# Substitutions in an antibody Fv directed at HypC

The target was the bacterial hydrogenase assembly protein HypC: MCLAIPARILERKDDLAIVELEGVKRECSLQLLPEACAGDWVILHAGFAIERLDEESAMETLNLLSSVFEAETSKNES

The starting Fv, with heavy and light chains each numbered sequentially, was: VH: EVQLVQSGAEVKKPGESLKISCKGSGYNFKYGRIGWVRQMPGKGLEWMGIIDVLIDDIRYSPSFQGQVTISADKSITTAYLQWSSLKASDTAMYYCARLVKRGYSLVLNLWGQGTLVTVSS VL: DIVMTQTPLSSPVTLGQPASISCRSSQSLLSSKGYDFLSWLQQRPGQPPRLLIYEASNRYSGVPDRFSGSGAGTDFTLKISRVEAEDVGVYYCMQTIQEPWTFGGGTKVEIK

All structures and binding changes were computed predictions, not measurements.

1. The first candidate introduced heavy D52→S into the starting Fv, the initial template. This CDR-H2 aspartate had formed a salt bridge with target R8. With serine present, predicted binding appeared greatly diminished, and the template was kept. No reliable pose emerged, but loss of the charge pair was the likely cause.

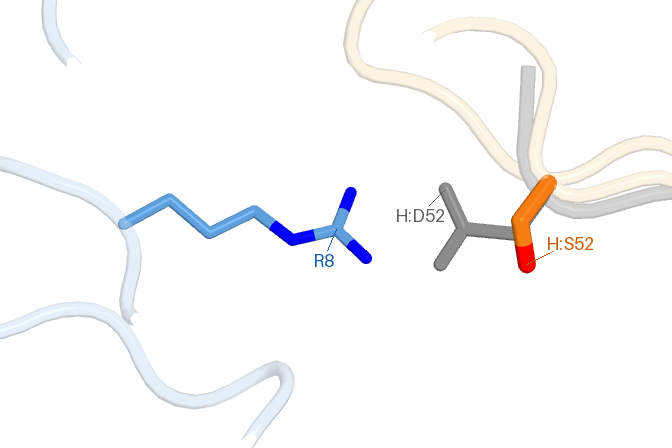
Heavy D52→S overlaid on the template's pose near target R8, with the old side chain gray, the new one orange and target residues blue. Dashes in these pictures mark polar contacts in a single prediction; the text goes by what most predictions agree on, which may be fewer bonds.

2. Heavy Y104→L replaced a CDR-H3 tyrosine that lay against target R52. Modelled association was disfavored relative to the template, so tyrosine stayed. The new contacts were uncertain; a flat ring may have suited arginine's planar end better than a branched chain.

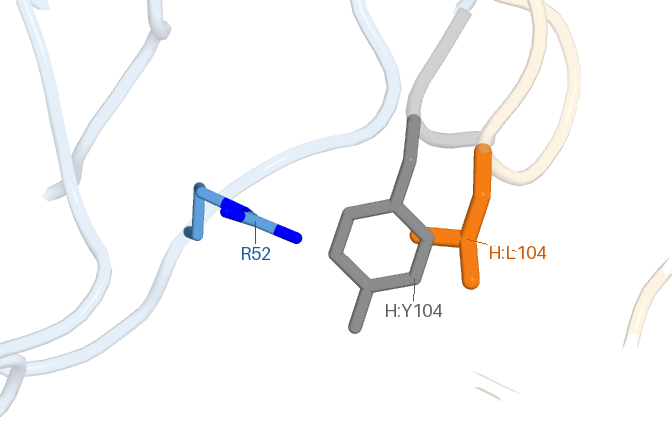
Heavy Y104→L beside target R52.

3. Heavy D52→Q + N109→K altered both the partner of target R8 and a CDR-H3 asparagine hydrogen-bonded to target E56. The model suggested lower affinity than before, and neither substitution was kept. The complex could not be placed with confidence. Glutamine, like serine, lacked the charge to pair with R8, although the two substitutions' effects could not be separated.

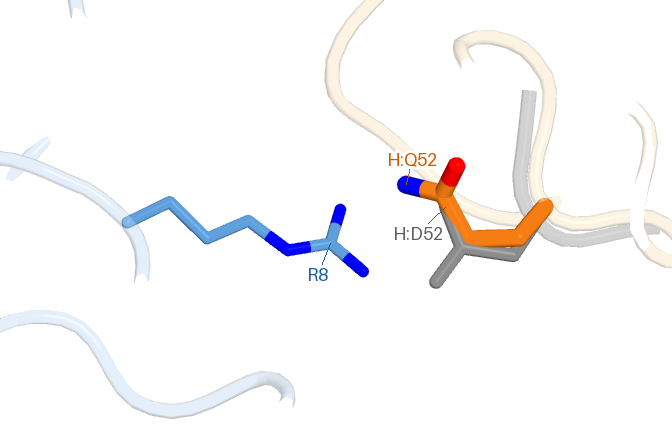
Heavy D52→Q overlaid on the template's pose near target R8.

4. Heavy Y31→I replaced a CDR-H1 tyrosine that contacted target E20, W41 and L62 and made hydrogen bonds with R8, E20 and the E22 backbone. The computed verdict was essentially unchanged binding, and the template stood. Isoleucine rested against target W41, M59 and L62, where nonpolar contact perhaps offset the lost hydrogen bonds.

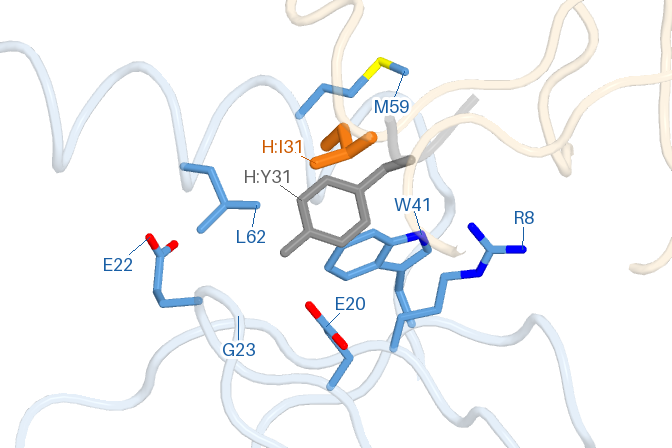
Heavy Y31→I among target R8, E20, E22, W41, M59 and L62.

5. Light D36→N neutralized a CDR-L1 residue with no persistent target contact. Predicted binding strength held about level, and the substitution was not adopted. Asparagine likewise found no steady partner. Elsewhere, new heavy-chain contacts with target M59 and E60 may have balanced lost hydrogen bonds to target R8 and G39.

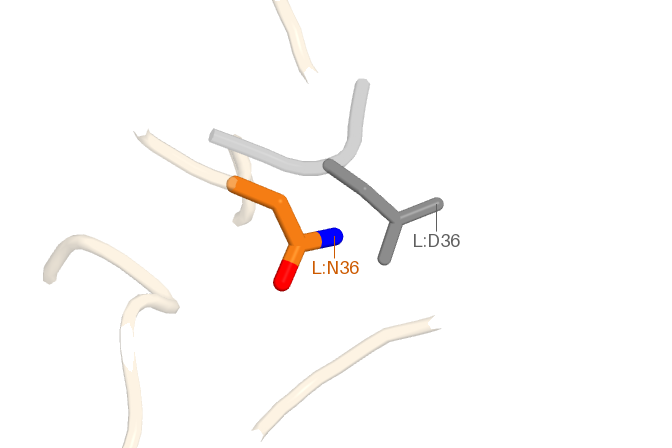
Light D36→N, with no target residue near enough to draw.

6. Heavy R98→A truncated a CDR-H3 arginine that formed a salt bridge with target E56. Swapped into the template, it impaired modelled binding and was dropped. The pose was unresolved, but alanine presumably left the glutamate without this countercharge.

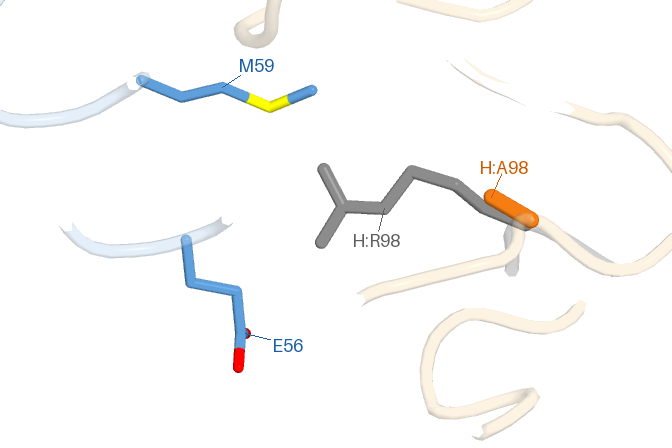
Heavy R98→A overlaid on the template's pose near target E56 and M59.

7. Heavy R102→Y exchanged the CDR-H3 arginine bridging target D54 and E56. In its presence, predicted binding appeared diminished, and the template was retained. No dependable geometry resulted, though a neutral ring probably complemented two carboxylates poorly.

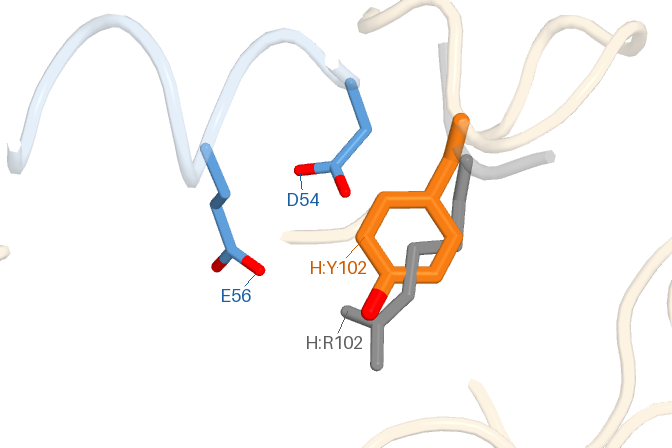
Heavy R102→Y beside target D54 and E56.

8. Heavy R102→K gave the same two target acids a different cation. Computed association was favored over the template, and this candidate took its place. Lysine preserved both salt bridges, while heavy Y31 gained contact with target M59. Alongside the tyrosine result, this implied a need for positive charge, although the bridges did not explain lysine's advantage over arginine.

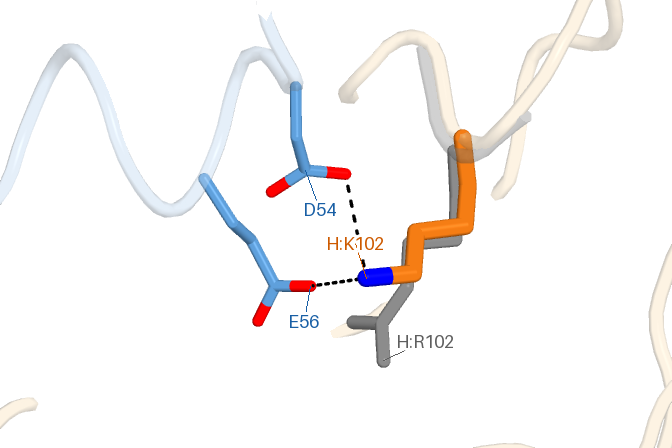
Heavy R102→K beside target D54 and E56.

9. Heavy N28→P replaced a CDR-H1 asparagine that only grazed target E22, M59, L62, N63 and S66. The model put affinity far higher than before, making this the new template. Proline settled against the target's helical M59, and the heavy G26 backbone hydrogen-bonded to target N63. Heavy K30 and Y31 lost their links to target E22, and Y31 also left M59. The rigid proline ring may have shaped the loop to fit the helix.

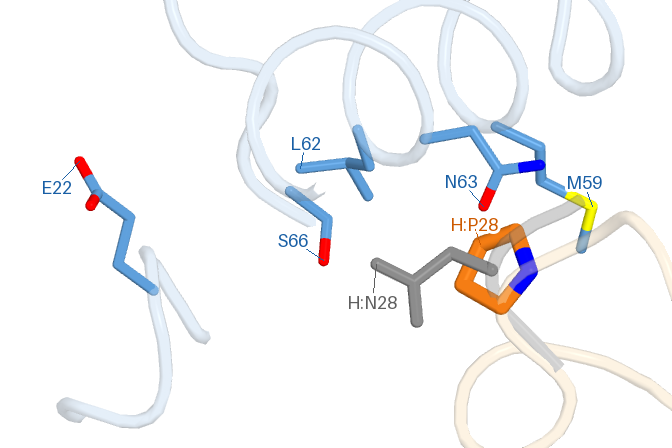
Heavy N28→P among target E22, M59, L62, N63 and S66.

10. Heavy L54→Y enlarged a CDR-H2 leucine that now lay against target R8 and E20. The predicted verdict was sharply reduced binding, so leucine remained. Tyrosine touched target R8, L10 and E20 and hydrogen-bonded to E20, while heavy Y31 lost its hold on that glutamate. The two tyrosines may have competed for one site.

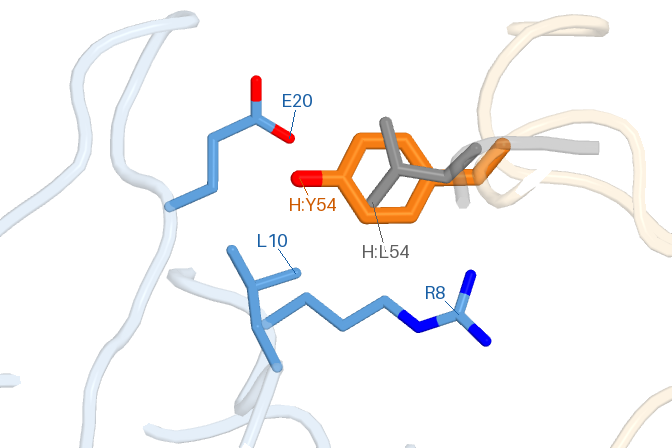
Heavy L54→Y beside target R8, L10 and E20.

11. Heavy Y31→V + I55→V shortened two side chains. The tyrosine had contacted target E20, W41 and L62, with a hydrogen bond to E20; the CDR-H2 isoleucine had skimmed target R8 and L10. Modelled binding strength grew, and both substitutions entered the template. Heavy V31 met target W41 and made a backbone hydrogen bond to R8, while heavy V55 stayed peripheral. Less bulk may have let the backbone seat better, but neither substitution could be credited alone.

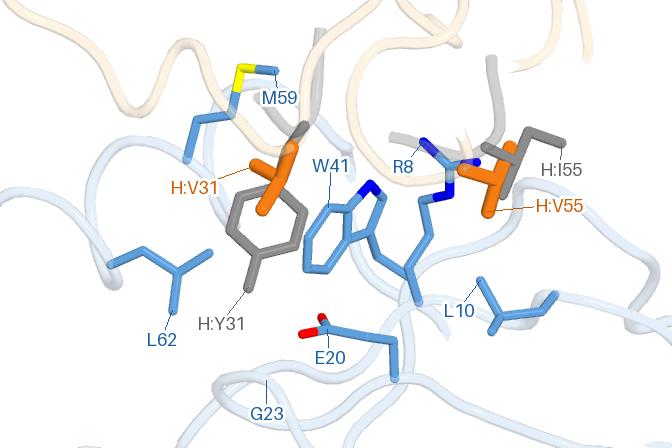
Heavy Y31→V + I55→V among target R8, L10, E20, W41, M59 and L62.

12. Heavy Y27→L removed a CDR-H1 ring that rested on target M59. Placed in the template, it severely impaired predicted binding and was discarded. Leucine contacted target L62 instead. Heavy R98 lost its salt bridge to target E56, and light K33 its hydrogen bond to the target E35 backbone, suggesting that the tyrosine had helped orient the whole Fv.

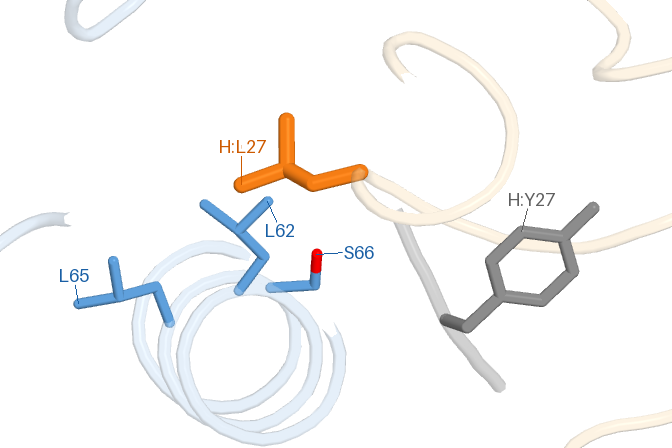
Heavy Y27→L near target L62, L65 and S66, with the template overlaid on the candidate's pose.

13. Heavy G32→S added a side chain where CDR-H1 only brushed target M59. With serine present, computed binding appeared largely unaffected, and glycine was kept. Serine's contact was just as faint, which probably explained the tolerance. Heavy V55 gained contact with target L10 as heavy Y27 lost contact with target M59.

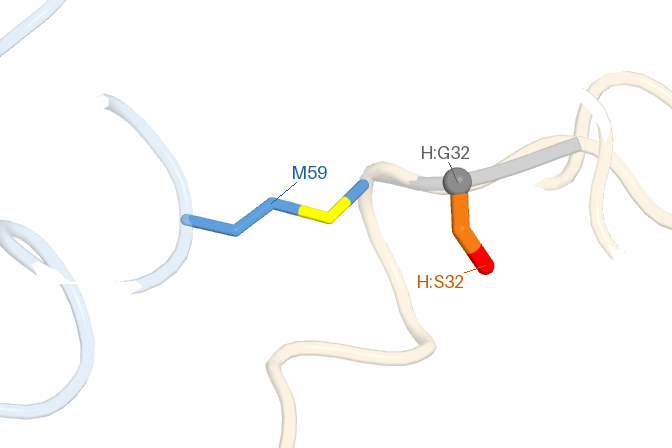
Heavy G32→S beside target M59.

14. Heavy R98→F replaced the arginine that paired with target E56 and by now also leaned on target M59. Predicted association was strongly disfavored relative to the template, which was retained. No trustworthy pose was obtained; nonpolar bulk apparently could not replace the salt bridge.

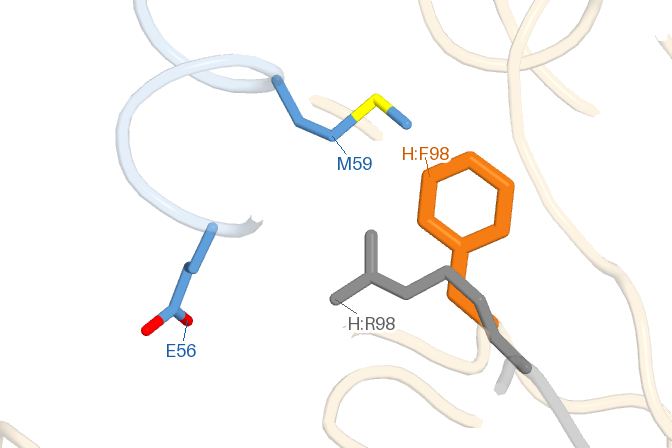
Heavy R98→F beside target E56 and M59.

15. Heavy R98→Y offered the same target residues, E56 and M59, a ring bearing a hydroxyl. The model left affinity far lower than before, and arginine stayed. The contacts were again uncertain, but the losses with alanine, phenylalanine and tyrosine all pointed to the missing positive charge.

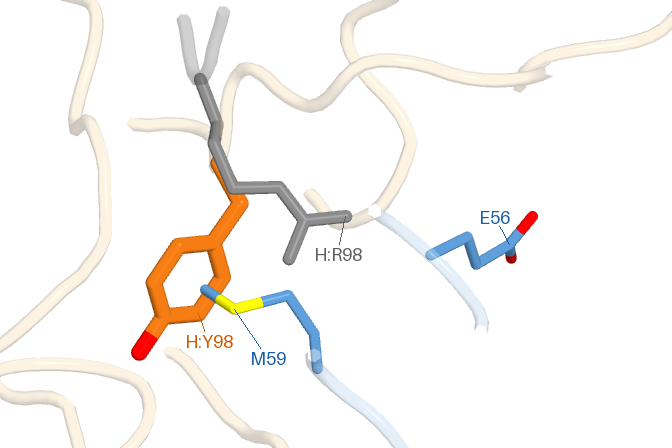
Heavy R98→Y beside target E56 and M59.

The best design carried heavy N28→P + Y31→V + I55→V + R102→K. Its interface was modelled with confidence, and its predicted binding far exceeded that of the starting Fv. Its sequence was: VH: EVQLVQSGAEVKKPGESLKISCKGSGYPFKVGRIGWVRQMPGKGLEWMGIIDVLVDDIRYSPSFQGQVTISADKSITTAYLQWSSLKASDTAMYYCARLVKKGYSLVLNLWGQGTLVTVSS VL: DIVMTQTPLSSPVTLGQPASISCRSSQSLLSSKGYDFLSWLQQRPGQPPRLLIYEASNRYSGVPDRFSGSGAGTDFTLKISRVEAEDVGVYYCMQTIQEPWTFGGGTKVEIK

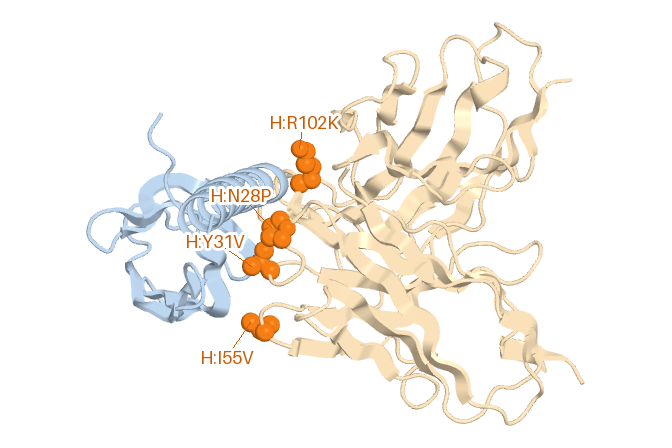
The final complex, with the target pale blue, the Fv pale orange and side chains differing from the start as orange spheres.

Overall, the predictions favored a heavy chain that matched the target's charges: aspartate at 52 for target R8, arginine at 98 for target E56, and a cation at 102, preferably lysine, for target D54 and E56. They also favored heavy Y27 and P28 against the target helix at M59, and heavy Y104 against target R52. Compact nonpolar residues suited the target strands around R8 and W41, namely heavy L54 and, tested as a pair, heavy V31 and V55. Heavy 32 and light 36 tolerated the small changes tried. The changes to avoid, according to the model, were neutralizing heavy 52, 98 or 102, trading the ring at heavy 27 or 104 for leucine, and enlarging heavy 54 to tyrosine.